The target, a bacterial HopJ type III effector protein: MQALKDGKADFEDTMAVISENYSFTPCSFRNGSGDLMVSNAVGQNEGSLKIFSFAHLNRLDKELTLQCFGRFYQDVLDTPDAKNHKNIRSFMISGWDGIKFSSRALQLK

The starting binder, a nanobody of 116 residues: QVQLQESGGGLVQPGGSLRLSCAASGDVFRIQAMGWYRQSPGKQRELVATIKRSGSTYHVYSVKGRFTISRENAKNAWYLQMNSLKPEDTGVYYCHALLDLDRSSWGQGTQVTVSS

The two are predicted to dock like this:
Amino acid sequence: MQALKDGKADFEDTMAVISENYSFTPCSFRNGSGDLMVSNAVGQNEGSLKIFSFAHLNRLDKELTLQCFGRFYQDVLDTPDAKNHKNIRSFMISGWDGIKFSSRALQLK
Amino acid sequence: QVQLQESGGGLVQPGGSLRLSCAASGDVFRIQAMGWYRQSPGKQRELVATIKRSGSTYHVYSVKGRFTISRENAKNAWYLQMNSLKPEDTGVYYCHALLDLDRSSWGQGTQVTVSS
Repeated sequence: MQALKDGKADFEDTMAVISENYSFTPCSFRNGSGDLMVSNAVGQNEGSLKIFSFAHLNRLDKELTLQCFGRFYQDVLDTPDAKNHKNIRSFMISGWDGIKFSSRALQLK
Repeated sequence: QVQLQESGGGLVQPGGSLRLSCAASGDVFRIQAMGWYRQSPGKQRELVATIKRSGSTYHVYSVKGRFTISRENAKNAWYLQMNSLKPEDTGVYYCHALLDLDRSSWGQGTQVTVSS
């Protein structure tokens, strides 16, 4: 957590924390609204699901949540016209208001 | 399109050692990080160790000091050296390649059994 606030954590660091401390049960989730909405079926985009679930459980704000993506967030910032990483791009616009989980994906061990 | 094949598992006595290997083929340049996971009967896969493209490693507390993840760039191979093995280390060990934020590849697994 402190490494995220200092900007020293990358994606793999976040994923290691999640993997070591939580058990994971896939679920679907929605991100954004309208034309920007991303529908994530069970089994799809599990990296994003884990990040959003972790950030939700730990009450991280929008910016800290984006920082959990590490270099992939920076890639999005560097390529505003690209079409990859749609979950990051949608979350940048809609934030937590656009997130809806079908069930709880992470359980603390 | 990354394929992973684990090898090196087997039956070993407590206190013994094994070295697991993971060979990668296909679009190996897309691999951004590698990890070893294990699955005990009736449990979910659990992280054991990771290695970043930079070479930085992480080992979970239960294996720190006993297990070492490493990479051999010339062979596109990754290893897990397991020393001082305990019965609780028994399980199927999988290598895992992170390809992108939401994309990864898994091997088929290799059985490790630690029993007297």

The site was largely helical. It combined a hydrophobic patch (target F11, F69 and F72), a helix face running from E12 through A16 to E20, and a polar corner at N45, G47 and S48. Numbering is sequential along each chain and follows no antibody scheme. Nothing was measured in the laboratory; all structures and binding effects were computational predictions.

The first candidate was Q32N+Y58W+L99E. In CDR1, Q32 hydrogen-bonded to target R71 and touched F72. In CDR2, Y58 lay against target A16 and hydrogen-bonded to E20, while L99 in CDR3 had no steady partner. When these substitutions were put into the binder, predicted affinity rose. N32 kept the bond to target R71, W58 covered target A16 and E20 without a hydrogen bond, and E99 made no lasting contact. Nearby, binder T50 met target E12, and binder K52 lost its salt bridge to target D13. No single substitution could be credited. All three entered the incumbent, the best design so far, on which each new candidate was built and against which it was judged.

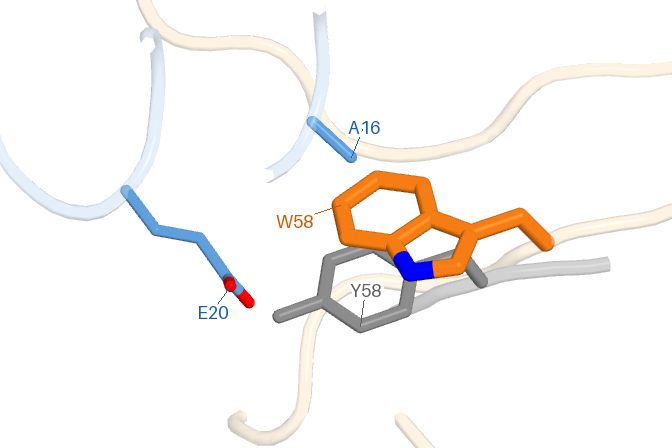
Y58W beside target A16 and E20, with the old side chain gray, the new one orange and target residues blue. Here and below, any dashes link polar atoms that lie close in one sampled model; the discussion ignores those that don't recur across predictions.

L98N changed a CDR3 leucine that now rested against target F11 and F72. Where it was made, predicted affinity dropped steeply, and no reliable bound structure emerged. A polar amide was probably a poor substitute for a hydrocarbon beside aromatic rings.

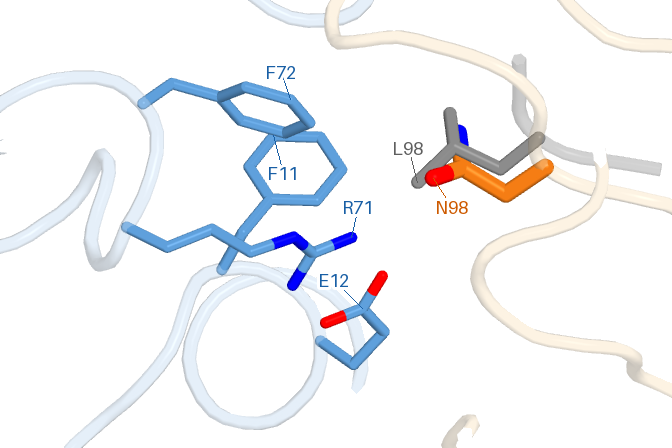
L98N with target F11, E12, R71 and F72.

In A33S+W58M, the alanine had only grazed target E12 and R71, and the tryptophan had covered target A16 and E20. The sequence containing this pair was predicted to bind more tightly, and it became the incumbent. S33 hydrogen-bonded to target E12, M58 kept contact with target A16, and framework L47 reached target M15. A small hydroxyl suits a neighbouring carboxylate, though either substitution could have supplied the gain.

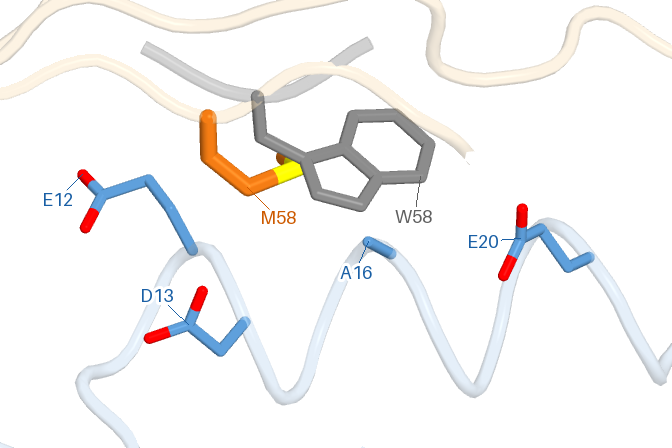
W58M with target E12, D13, A16 and E20.

D102N altered a CDR3 aspartate that touched target N45 and hydrogen-bonded to S48 and the backbone of G47 and S48. When it was introduced, computed affinity fell. N102 bonded to target N45 but gave up the other bonds, which suggested that this corner preferred a charged acceptor to a neutral amide.

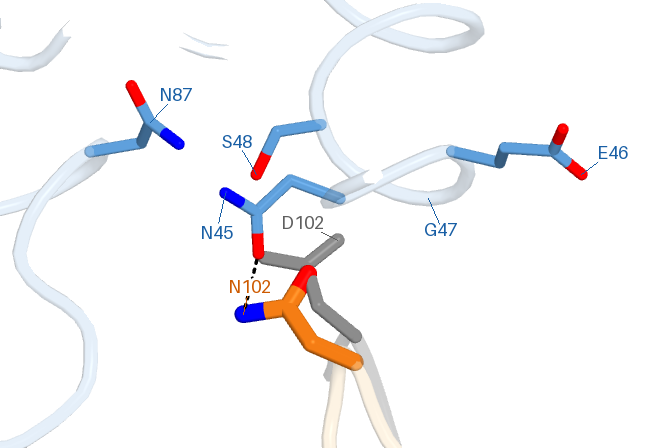
D102N with target N45, G47, S48 and N87.

N32T+S33I+L98P replaced the binder's hydrogen-bonding partners for target R71 and E12, along with the leucine on target F11 and F72. With these changes, modelled affinity fell sharply, and the binder could not be placed with confidence. Lost polar bonds, lost packing or a bent CDR3 could each have been responsible.

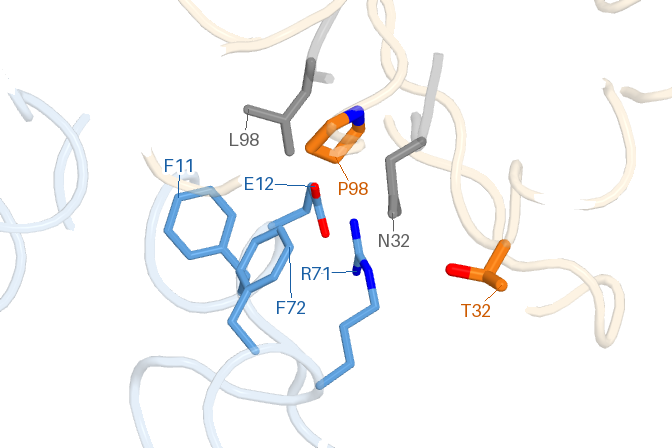
L98P and N32T with target F11, E12, R71 and F72.

L101N exchanged a CDR3 leucine nestled among target F11, F69, F72 and I88. The sequence containing it was predicted to bind far more loosely, with no dependable pose. The likely cost was that of burying an amide in a hydrophobic pocket.

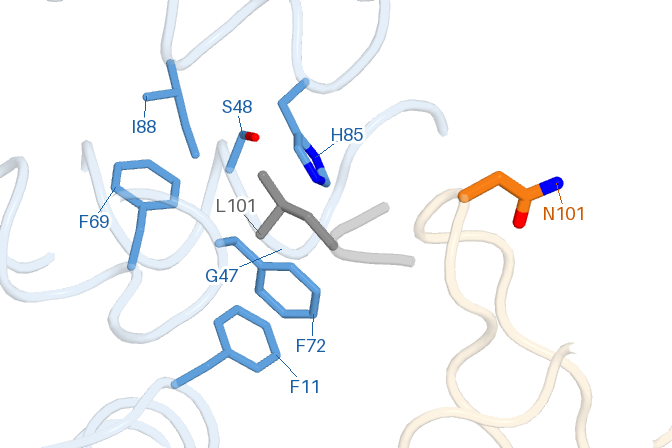
L101N overlaid on the incumbent's pose, with target F11, F69, F72 and I88.

K52R+D100Y+L101Y changed the same leucine, the aspartate hydrogen-bonded to target H85, and a CDR2 lysine that formed a salt bridge with target D10 while lying against E12 and R71. When the three went in, predicted affinity plunged and the binding mode became uncertain. Arginine preserved the charge, but every replacement was larger, so crowding was plausible.

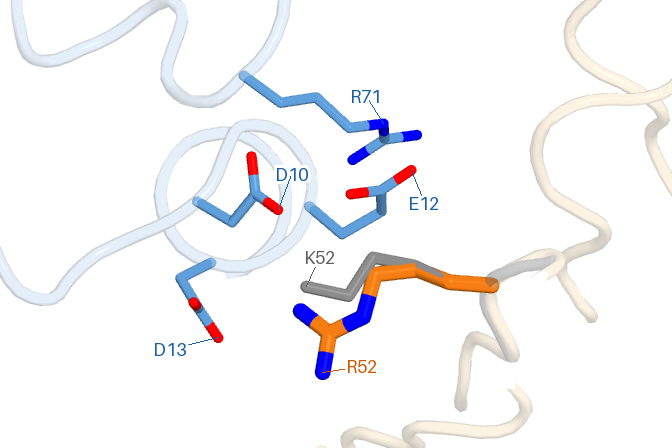
K52R overlaid on the incumbent's pose, with target D10, E12, D13 and R71.

M58Y restored the starting tyrosine in place of the methionine on target A16. Where it was made, computed affinity declined. Y58 still touched target A16, but binder L47 lost contact with target M15. The flexible methionine may have let the binder settle against this helix better than a rigid ring did.

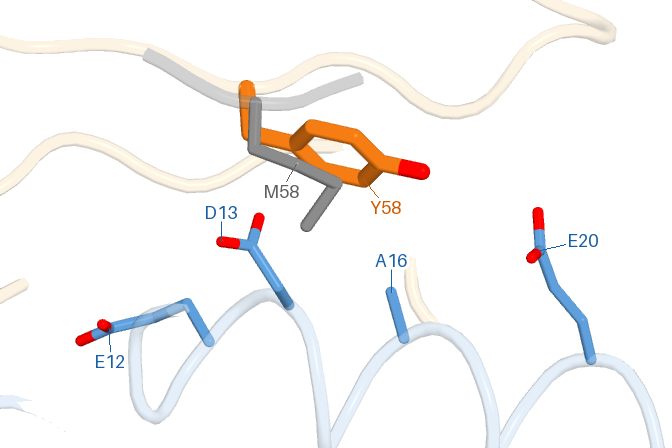
M58Y with target E12, D13, A16 and E20.

D100Y, on its own, replaced the aspartate bonded to target H85. This sequence was expected to bind much more loosely, and it yielded no convincing complex. Either the lost hydrogen bond or the bulk of the ring might have explained the result.

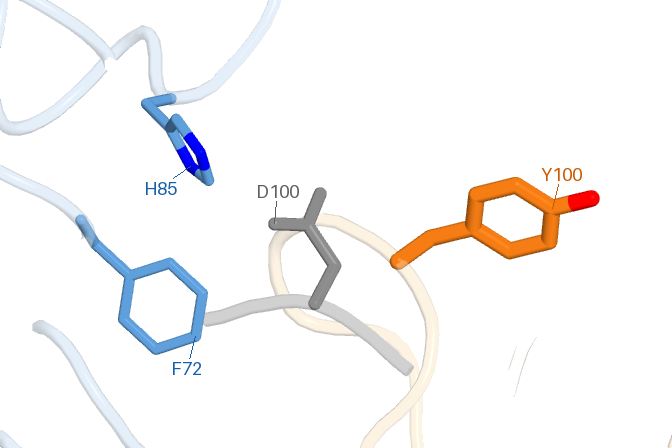
D100Y overlaid on the incumbent's pose, with target F72 and H85.

In N32Q+T50N+L98M, the asparagine had contacted target R71 and F72, the threonine E12, and the leucine F11 and F72. When these were put into the binder, predicted affinity fell a long way, leaving no trustworthy contacts to inspect. Q32 had been accommodated in the starting binder, so suspicion leaned toward the other two substitutions.

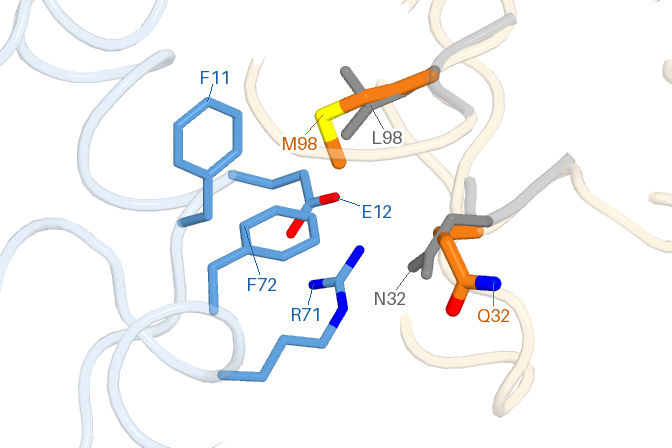
L98M and N32Q with target F11, E12, R71 and F72.

T50S+L98F+D102T again altered the residues against target E12 and the aromatic patch, together with the aspartate at target G47 and S48. Here modelled affinity dropped heavily, and no clear pose was found. Losing the carboxylate probably contributed, as in D102N, and phenylalanine may have been too large for its place.

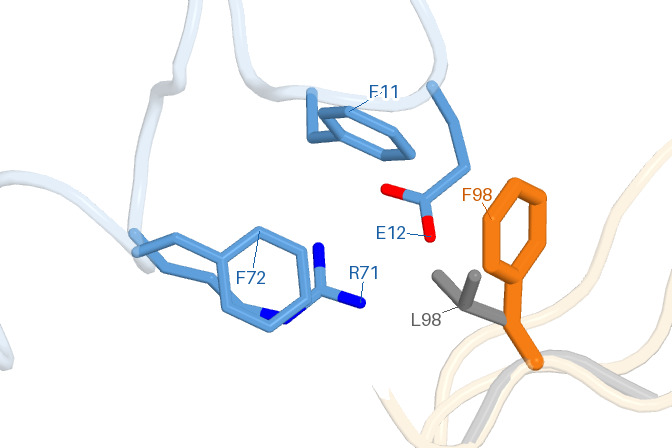
L98F overlaid on the incumbent's pose, with target F11, E12, R71 and F72.

S33H+K52N replaced the serine bonded to target E12 and the lysine paired with target D10. The sequence containing both was predicted to bind far more weakly, in no well-defined orientation. Histidine may have crowded this acidic stretch, while asparagine offered it no positive charge.

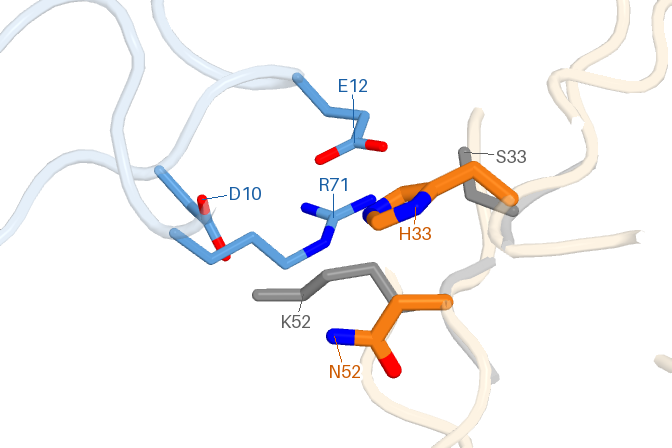
S33H and K52N overlaid on the incumbent's pose, with target D10, E12 and R71.

S33F+D100E+L101I changed the partners of target E12, H85 and the hydrophobic pocket, respectively. Once they were introduced, computed affinity fell greatly, and the complex could not be modelled reliably. Two substitutions were chemically conservative, which made the bulky F33 a natural suspect, although its effect was not isolated.

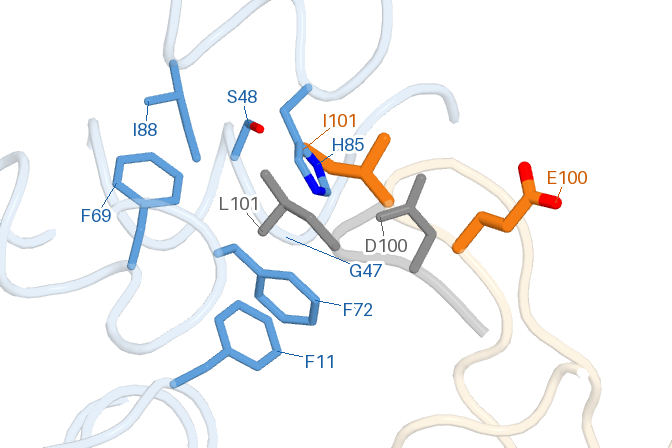
L101I and D100E overlaid on the incumbent's pose, with target F11, F69, F72 and H85.

L101P put proline in place of the leucine among target F11, F69, F72 and I88. Where it was made, predicted affinity climbed markedly, and the candidate became the incumbent. P101 let go of target I88 but kept the phenylalanines, and its backbone hydrogen-bonded to that of target G47. Binder D102 traded its bond with target G47 for one with N87, and binder D100 now lay against target F72 and H85. Proline probably held the loop in a suitable shape while still offering the pocket a nonpolar ring.

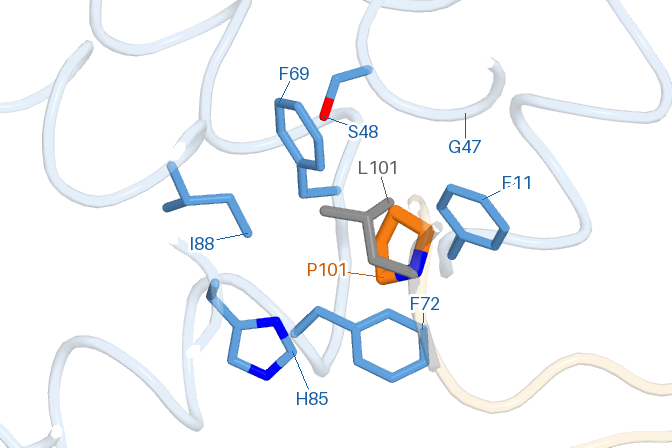
L101P with target F11, G47, F69, F72 and I88.

S33Y+T50I changed two neighbours of target E12, the serine that bonded to it and the threonine that leaned on it. The resulting sequence was predicted to bind much more loosely and had no credible bound arrangement. Added bulk around the carboxylate was a likely cause.

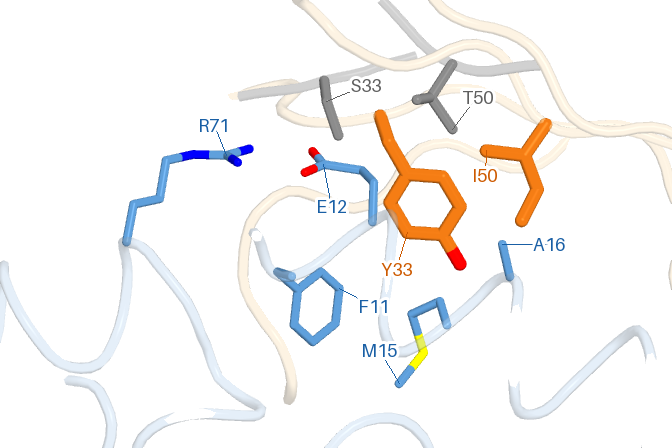
S33Y and T50I with target F11, E12, M15, A16 and R71.

L98Y+P101T+D102F replaced the leucine and proline on the target's aromatic patch and the aspartate bonded to target S48 and N87. When these entered the binder, expected affinity fell steeply, and its placement became doubtful. Packing, loop shape and polar anchoring may all have suffered.

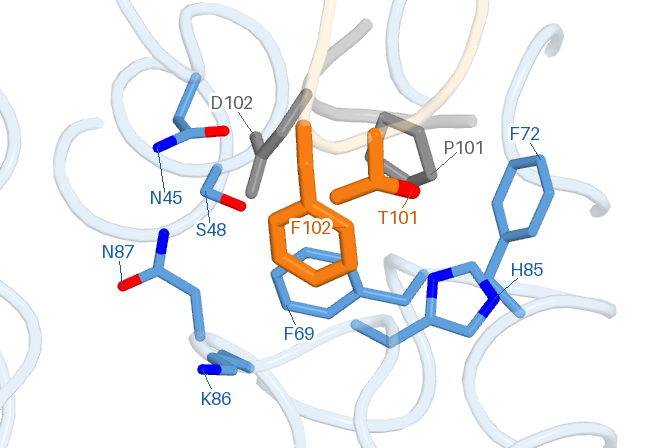
P101T and D102F with target N45, S48, F69, F72 and N87.

K52N+L98E exchanged the lysine paired with target D10 and the leucine on target F11 and F72. With this pair, modelled affinity sank far below the incumbent's, without a reliable structure. Removing a positive charge and adding a negative one presumably suited neither the target's acidic residues nor its aromatic rings.

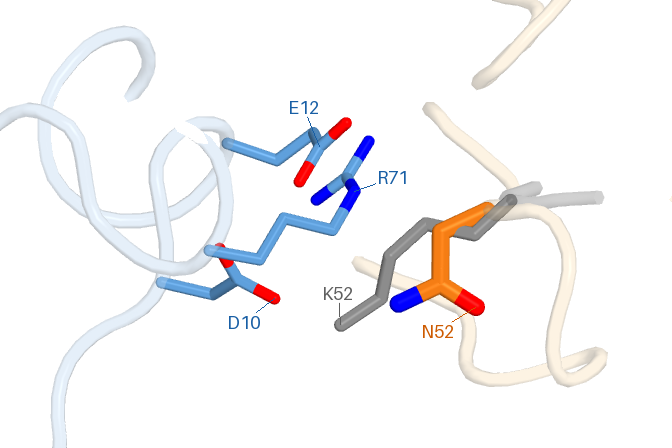
K52N with target D10, E12 and R71.

S54D+D100G altered a CDR2 serine with no steady contact and the aspartate lying against target F72 and H85. The sequence containing them was predicted to bind about as tightly, and the incumbent was retained. D54 found no regular partner, and G100 only brushed target F72 and H85. Unless the substitutions offset each other, the D100 side chain was dispensable alongside P101. That hinted at bulk as the trouble with D100Y, though the loop then held L101.

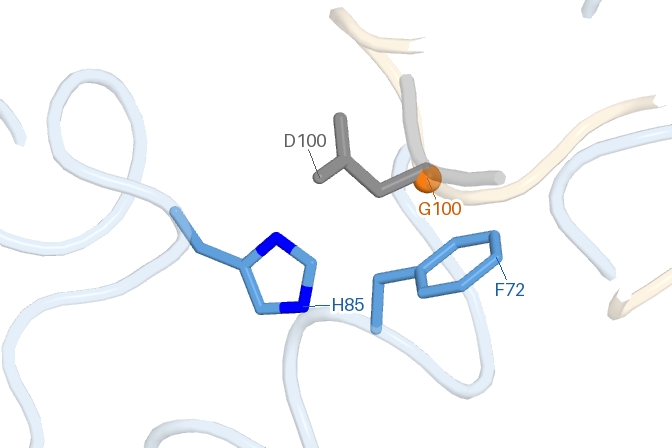
D100G with target F72 and H85.

S33K+K52S+L98Y replaced the partners of target E12, D10 and the F11 and F72 rings, respectively. When these were put in, predicted affinity fell sharply, and no pose could be trusted. A lysine at binder position 33 apparently could not make up for the accompanying changes, and may itself have been too long.

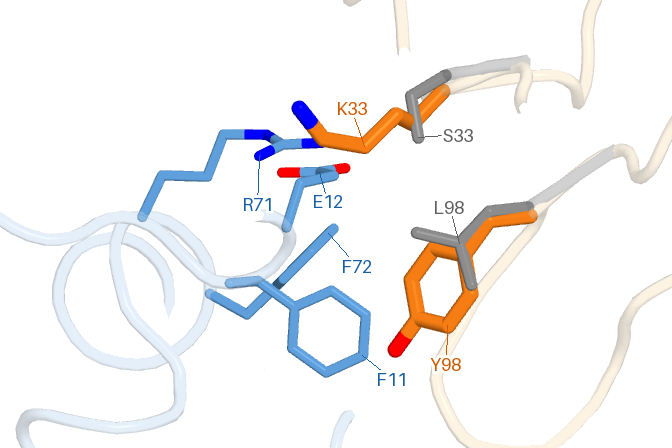
L98Y and S33K overlaid on the incumbent's pose, with target F11, E12, R71 and F72.

The best design overall was the incumbent established by L101P, which carried Q32N+A33S+Y58M+L99E+L101P relative to the start. It was predicted to bind far more tightly than the starting nanobody, through a confidently modelled interface.

Its sequence: QVQLQESGGGLVQPGGSLRLSCAASGDVFRINSMGWYRQSPGKQRELVATIKRSGSTMHVYSVKGRFTISRENAKNAWYLQMNSLKPEDTGVYYCHALEDPDRSSWGQGTQVTVSS

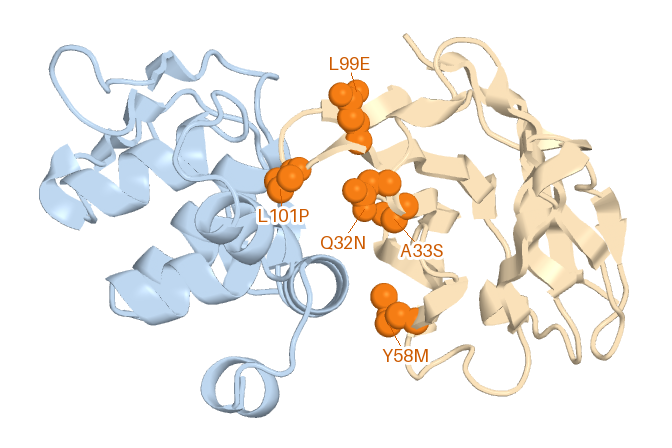
The whole final complex, with the target pale blue, the binder pale orange and side chains that differ from the start as orange spheres.

The predictions favored a CDR3 that covered the target's aromatic patch with compact nonpolar side chains, leucine at 98 and especially proline at 101, and that placed an aspartate at 102 beside target S48 and N87. They also preferred methionine to tyrosine at binder position 58, over target A16. Single substitutions supported each of these choices.

Less directly, they favored binder N32 against target R71, the small hydroxyl-bearing S33 and T50 around target E12, and K52 opposite target D10, with framework Q44 and L47 extending the contact. Binder positions 54 and 99 made no steady contact and appeared tolerant. The changes to avoid, on this computed evidence, were polar side chains at 98 or 101, loss of the carboxylate at 102, a bulky ring at 100 and, judging only from combinations, large residues at 33 or replacement of K52.